The target was a GNAT family acetyltransferase from Streptococcus.

Target sequence: MAITGIEQADILEIDKQVRLRRYDGQHDFSFEWHQDLELVWLIDGDQERYSLDLLNRMYDYLSKNGECYFIEIFEDNQFIPIGDVTLFADDFAIAIGDKRYWKKGIGTKVLQRMIERAREVGLEEIPVEEIYDWNTGPRKLFEKCGFEAVEKTKKGWSYKMIL

Starting minibinder sequence: GRFNEEPTNKEDQIRDLEEAKKILFKLLVEAKEEKATNKQIAQIELSIDISRSLIRKLRAGAPGIQEEFRRRGRQVFEFVDRILAEKQ

Predicted structure:
């Protein structure tokens, strides 16, 4: 159990087009997202592409220390993964790796569902360790959903939402 | 850097890997205290795991270990040297 006392759900429903599916150990399809330096810059604040070894380590960490879900879109009679989201007790991370689905409101739907999940598992707040200064779209999205800046970091600001 | 020469004998290879591992453990503690990113912590932990694996295989005389040491050991040593240079 990645968050104390509560088993991670297999599926978190959002609507007929979007759902969140529990990480099942298979992430090879996401490797191409982590070769895209624009995405790496937005997510990690650096210019270092992931090796397969590092990618494997990263998903192992996410799934062992948080509730890791793939963001899935219903297309061509099946759900396909387009990104991931992880809820930790002390952090939160969301990334849409498939750029075809950027700026279509999917991030908002995912964030709202994960706020609901955080309440379901009994968290009193959702902390975000850092939103980079240059990552303005996600910053505005988080603020609209009730997150507030807490303190300056090296590359941006930390945020949190009181539940 | 501290690891510019690639040793060709097992004892020197293990010594260099043990030294890198010691440095990596210290870097890991510092990274956690400074709230480094999950990616940064994963990079350090990966290098520790690679070092442990190479030491074990070198001690056992595993088939193909010299080629693996050259490839993966270089990865570890270059990472350690880069991080130490960044702290200066």
């Amino acid at each position: 159990m990645a968050i104390t006392g509560i088993e991670q759900a297999d599926i978190l429903e959002i609507d007929k087009q979007v759902r969140l599916r529990r990480y099942d150990g298979q992430h090879d399809f996401s490797f191409e997202w982590h070769q895209d330096l624009e995405l790496v810059w937005l997510i990690d604040g650096d210019q270092e592409r992931y090796s397969l070894d590092l990618l494997n380590r990263m998903y192992d960490y996410l799934s062992k220390n948080g509730e890791c879900y793939f963001i899935e879109i219903f297309e061509d009679n099946q759900f396909i993964p387009i990104g991931d989201v992880t809820l930790f007790a002390d952090d939160f991370a969301i990334a849409i790796g498939d750029k075809r689905y950027w700026k279509k409101g999917i991030g908002t739907k995912v964030l709202q569902r994960m706020i609901e999940r955080a309440r379901e598992v009994g968290l009193e707040e959702i902390p975000v360790e850092e939103i980079y200064d240059w990552n303005t779209g996600p910053r505005k999205l988080f603020e609209k959903c009730g997150f507030e800046a807490v303190e300056k970091t090296k590359k941006g600001w930390s945020y949190k939402m009181i539940l | 850097g501290r690891f510019n020469e690639e040793p060709t004998n097992k004892e020197d290879q293990i010594r260099d890997l043990e030294e890198a591992k010691k440095i990596l453990f210290k870097l890991l503690v510092e990274a956690k205290e400074e709230k480094a990113t999950n990616k940064q912590i994963a990079q350090i932990e990966l290098s520790i795991d690679i070092s442990r694996s190479l030491i074990r295989k070198l001690r056992a005389g595993a088939p193909g270990i010299q080629e693996e040491f050259r490839r993966r050991g270089r990865q570890v040593f270059e990472f350690v040297d880069r991080i130490l240079a960044e702290k200066q």

All structures and binding outcomes were predicted by computation, not measured in experiments.

## Variant 1

Swapping binder aspartate 49 to asparagine and arginine 72 to glutamine was predicted to destabilize the complex. The original side chains had formed salt bridges with target Arg57 and Asp53, respectively. The variant could not be placed reliably, perhaps because neutral amides cannot replace those charges. The starting design remained the template for further swaps.

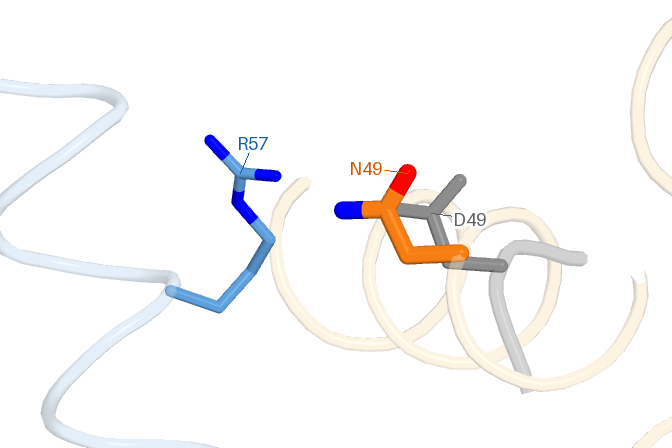
Aspartate 49 to asparagine beside target Arg57, with the old side chain gray, the new one orange and the target blue. Here and below, any dashes link polar atoms that lie close in one sampled model; a bond that most other predictions lack is treated as absent in the text.

## Variant 2

With phenylalanine 25 to lysine and glutamate 45 to leucine, the binder ranked far better and became the template. Position 25 made no consistent target contact either way. On helix 2, Leu45 traded a salt bridge with target Arg57 for packing against it, and binder Leu46 joined in. Arginine's hydrocarbon stem may suit leucine, although neither swap was tested alone.

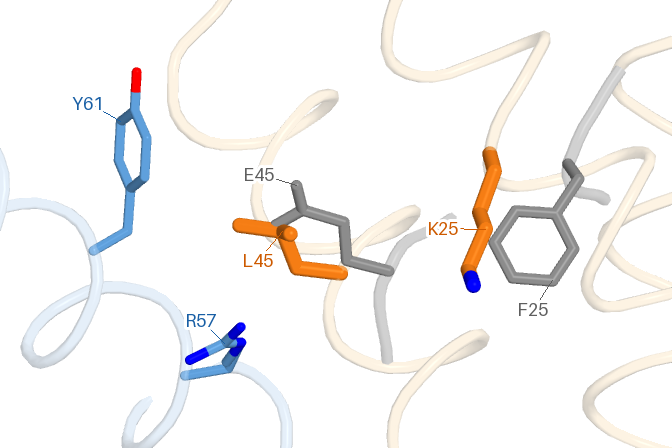
Glutamate 45 to leucine and phenylalanine 25 to lysine, with target Arg57 and Tyr61.

## Variant 3

Lysine 39 to asparagine and leucine 45 to aspartate were expected to reduce affinity greatly. No dependable pose emerged. Binder Lys39, on helix 2, had paired with target Asp44 and Asp46 and hydrogen-bonded to the backbone of Glu48. Asparagine probably lacked the necessary reach and charge, while aspartate removed a nonpolar partner for target Arg57.

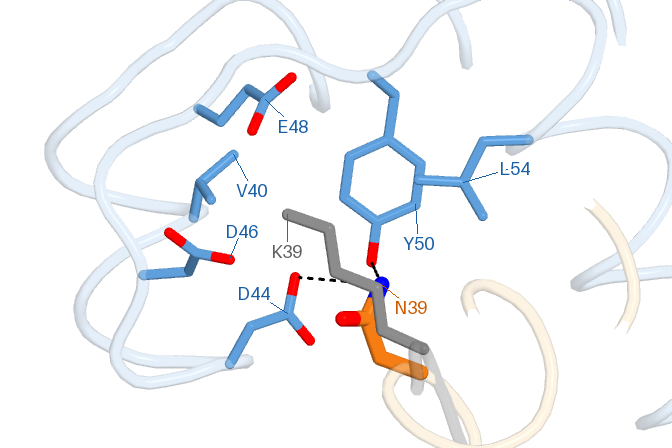
Lysine 39 to asparagine among target Asp44, Asp46 and Glu48.

## Variant 4

The combination of alanine 36 to methionine, isoleucine 41 to leucine, glutamine 43 to methionine and leucine 45 to isoleucine ranked worse. Contacts at positions 36 and 41 were preserved. However, Met43 lost glutamine's hydrogen bond to target Glu48, and Ile45 only grazed target Arg57 and Tyr61. A new salt bridge from binder Lys32 to target Asp90 apparently did not compensate.

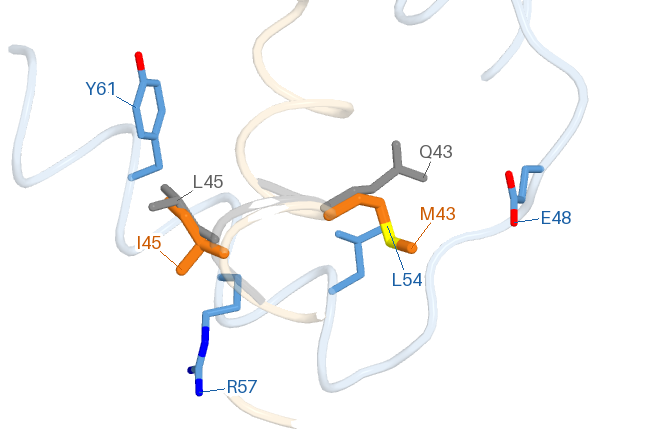
Glutamine 43 to methionine and leucine 45 to isoleucine, with target Glu48, Leu54, Arg57 and Tyr61.

## Variant 5

Asparagine 4 to phenylalanine and valine 80 to leucine left predicted binding essentially unchanged. These positions, in a loop and helix 3 respectively, had no lasting target contact before or after. The swaps were not kept.

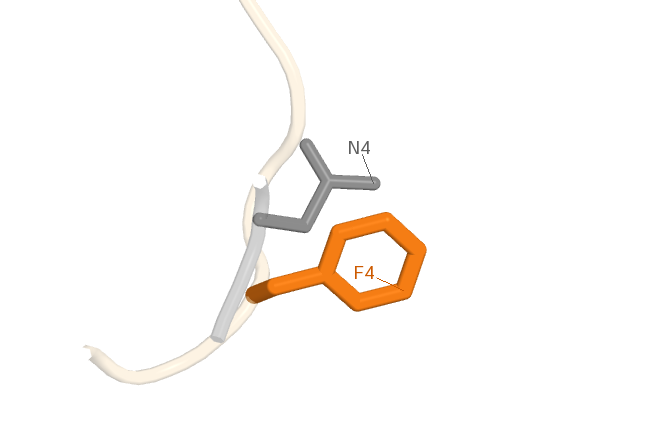
Asparagine 4 to phenylalanine, with no target residue near enough to draw.

## Variant 6

Changing lysine 39 to glycine and leucine 45 to tyrosine was predicted to destabilize the complex severely. Tyr45 still lay against target Arg57, but glycine gave up the salt bridges to target Asp44 and Asp46 and may have loosened the helix. Although binder Thr37 gained a hydrogen bond to Asp44, binder Gln43 and Arg82 lost their links to target Glu48.

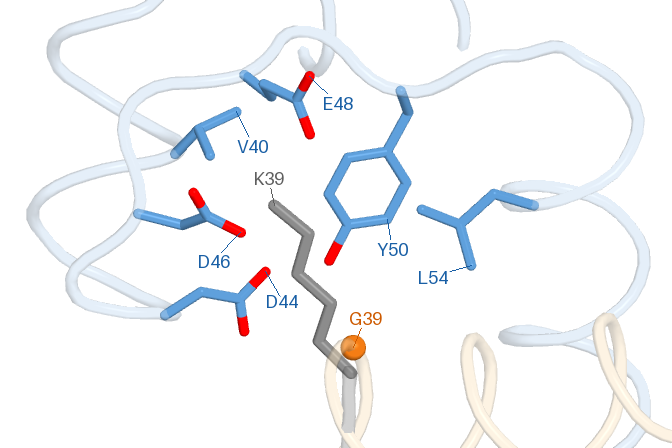
Lysine 39 to glycine among target Asp44, Asp46, Tyr50 and Leu54.

## Variant 7

A binder carrying glutamate 5 to methionine, aspartate 16 to lysine, arginine 52 to glutamate and serine 53 to aspartate was predicted to bind better and became the template. None of these positions steadily touched the target. Elsewhere, binder Asp49 gained packing against target Arg57 as Ala42 lost it, and binder Arg72 lost its salt bridge to target Asp53. These contacts did not explain the improvement.

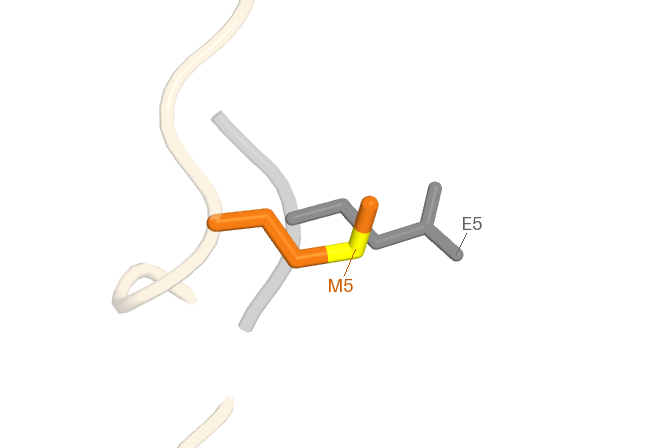
Glutamate 5 to methionine, with no target residue within drawing range.

## Variant 8

Glutamine 43 to glutamate with arginine 82 to lysine ranked about the same, so the template stood. Lys82, on helix 3, preserved the salt bridge to target Glu48, suggesting that either positive side chain could serve. Glu43 still rested on target Leu54 but brought a like charge near Glu48.

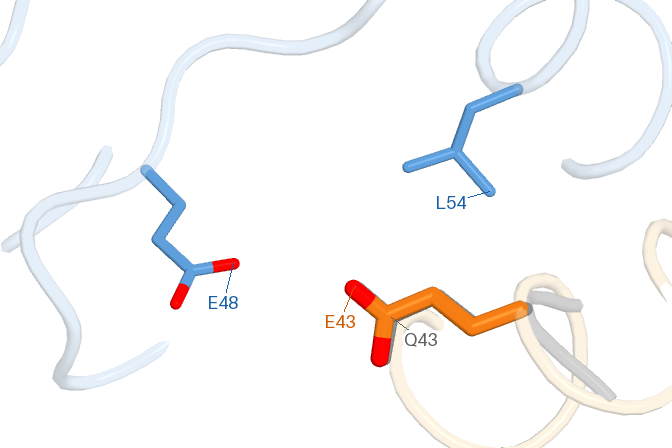
Glutamine 43 to glutamate beside target Glu48 and Leu54.

## Variant 9

Together, asparagine 38 to valine, lysine 39 to arginine, isoleucine 41 to tyrosine and glutamine 43 to tyrosine were expected to reduce affinity sharply. Val38 lost asparagine's packing against target Met58 and Phe88. Tyr41 stayed on target Tyr61, but binder Leu45 lost contact with that ring. Arg39 kept lysine's salt bridges, and both it and Tyr43 gained polar contacts with target Glu48. The lost packing may have outweighed these gains.

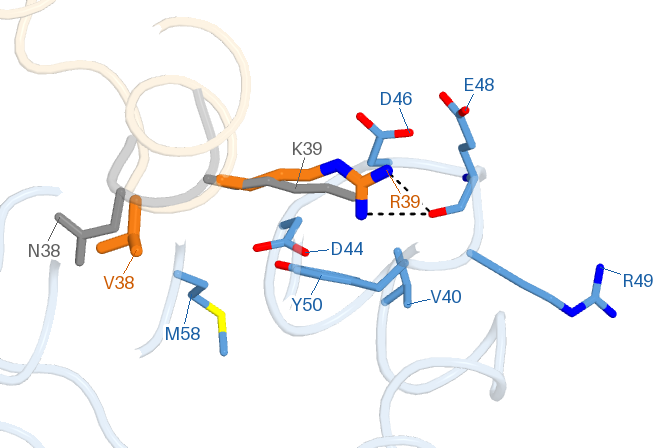
Lysine 39 to arginine and asparagine 38 to valine, with target Asp44, Asp46, Glu48 and Met58.

## Variant 10

After swaps of lysine 39 to arginine, isoleucine 41 to valine, leucine 45 to lysine and arginine 82 to glutamate, the binder ranked far worse. Its placement was uncertain. In the template's pose, Lys45 would face target Arg57 and Glu82 would face target Glu48, making charge repulsion a plausible cause.

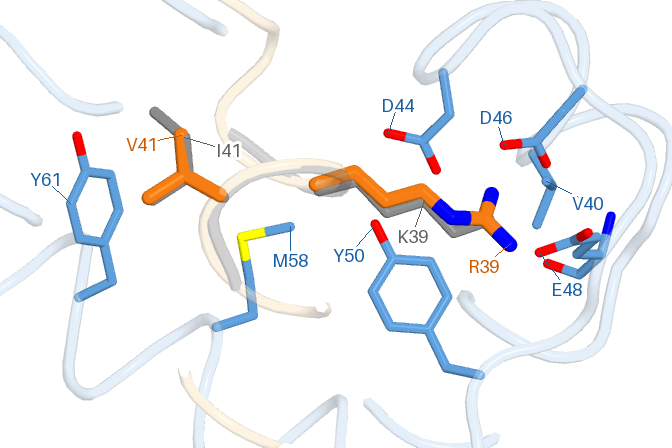
Lysine 39 to arginine and isoleucine 41 to valine, overlaid on the template's pose near target Asp44, Asp46 and Tyr61.

## Variant 11

Asparagine 38 to alanine, lysine 39 to glutamate, alanine 42 to valine and aspartate 49 to alanine were predicted to destabilize the complex greatly. No reliable arrangement was found. Glu39 would put a negative charge beside target Asp44 and Asp46, while Ala49 could not form a salt bridge with target Arg57. The other swaps may have disturbed packing around target Met58.

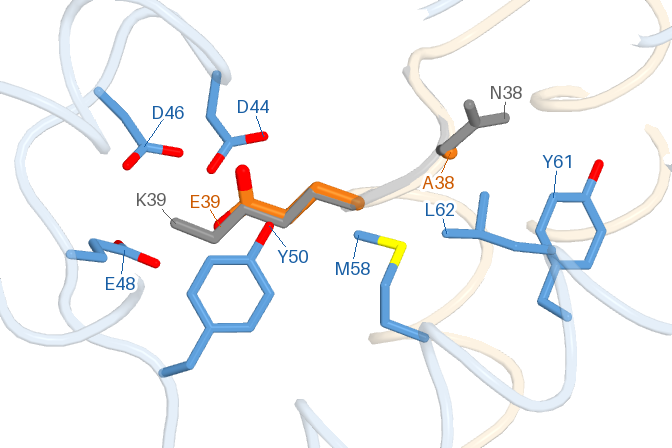
Lysine 39 to glutamate and asparagine 38 to alanine, overlaid on the template's pose near target Asp44, Asp46 and Met58.

## Variant 12

Leucine 45 to isoleucine with arginine 82 to glycine was predicted to bind worse. As in variant 4, Ile45 only brushed target Arg57 and Tyr61, suggesting that branching next to the backbone fitted this surface less well. Gly82 also gave up the salt bridge to target Glu48, so either swap could have contributed.

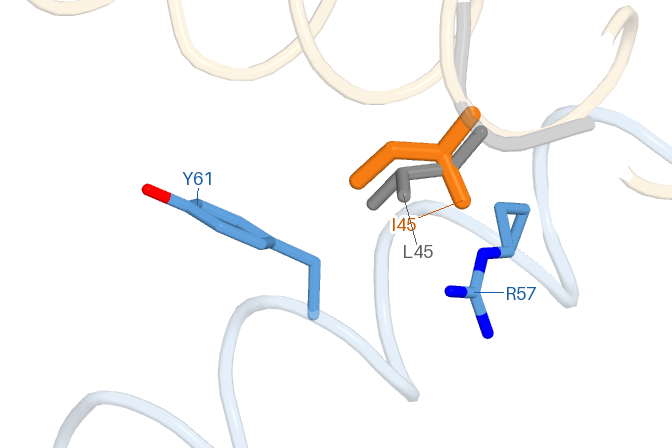
Leucine 45 to isoleucine beside target Arg57 and Tyr61.

## Variant 13

Pairing alanine 42 to isoleucine with aspartate 49 to threonine made the binder rank far worse, and left its pose unresolved. Ala42 had sat against target Met58, where isoleucine may have been too bulky. Threonine lacked the charge that had paired Asp49 with target Arg57.

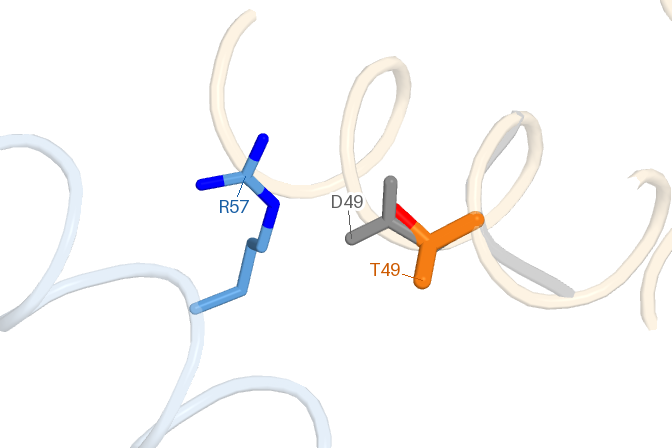
Aspartate 49 to threonine, overlaid on the template's pose beside target Arg57.

## Variant 14

With asparagine 38 to histidine, alanine 42 to leucine, glutamine 43 to aspartate and leucine 46 to phenylalanine, the variant was predicted to bind far worse. The pose shifted, possibly to accommodate the larger side chains. His38 hydrogen-bonded to target Tyr61 and Asp90, but Asp43 lost contact with target Leu54. Binder Lys39 also lost its bonds to target Asp44 and the Glu48 backbone.

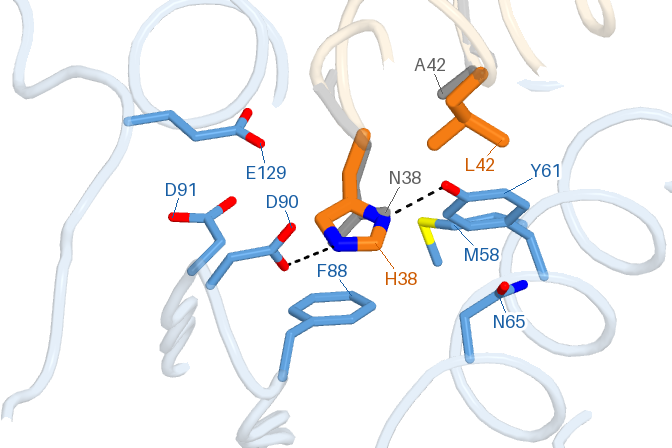
Asparagine 38 to histidine and alanine 42 to leucine near target Met58, Tyr61 and Asp90, with the template overlaid on the new pose.

## Variant 15

Glutamine 43 to isoleucine and leucine 46 to arginine were expected to reduce affinity substantially. Leu46 had nestled against target Asp53, Leu54 and Arg57. In a different pose, Arg46 instead paired with target Asp44 and Asp46, and Ile43 had no steady partner. The added positive charge may have drawn the helix out of register.

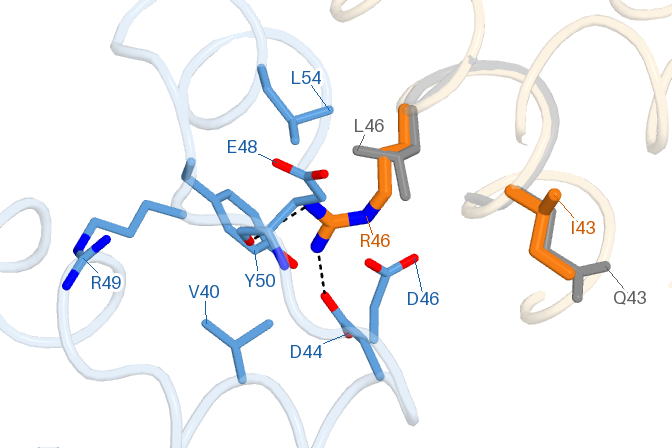
Leucine 46 to arginine and glutamine 43 to isoleucine near target Asp44, Asp46 and Leu54, with the template overlaid on the new pose.

## Variant 16

Combining alanine 36 to valine, lysine 39 to glutamate, leucine 46 to proline and aspartate 49 to arginine gave a variant that ranked far worse. It could not be positioned with confidence. Glu39 would probably repel target Asp44 and Asp46, as Arg49 would target Arg57, while proline could kink helix 2.

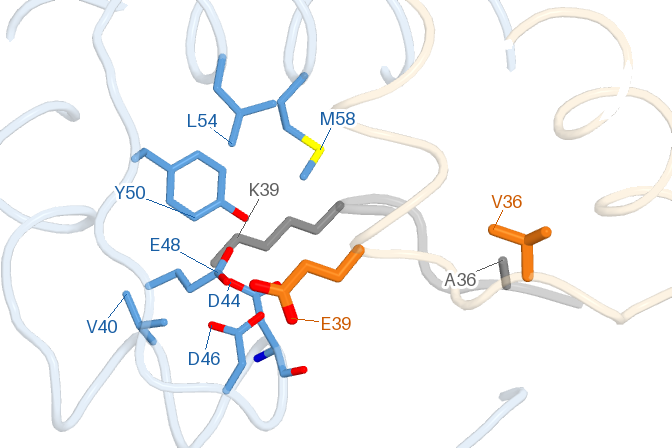
Lysine 39 to glutamate and alanine 36 to valine, overlaid on the template's pose near target Asp44, Asp46 and Glu48.

## The final design

Variant 7, which retained the swaps of variant 2, was the best overall and was predicted to bind far better than the starting design.

Final sequence: GRFNMEPTNKEDQIRKLEEAKKILKKLLVEAKEEKATNKQIAQILLSIDISEDLIRKLRAGAPGIQEEFRRRGRQVFEFVDRILAEKQ

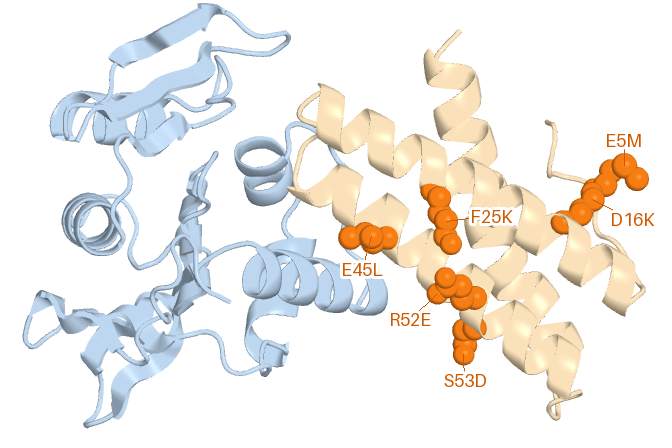
The final complex, with the target pale blue, the binder pale orange and side chains that differ from the start as orange spheres.

The predictions favored an interface carried by binder helix 2, with lysine at 39 meeting target Asp44 and Asp46, and aspartate at 49 meeting target Arg57. Between them, leucines at 45 and 46 covered target Leu54, Arg57 and Tyr61. Binder Asn38, Ile41 and a small Ala42 fitted around target Met58 and Tyr61, while binder Gln43 rested on target Leu54. From helix 3, arginine or lysine at 82 paired with target Glu48.

The predictions argued against replacing Lys39, even with arginine, removing the charge at 49 or 82, enlarging Ala42, or putting isoleucine at 45 or charged residues at 45 or 46. Because every variant combined swaps, these preferences remained inferences from recurring patterns.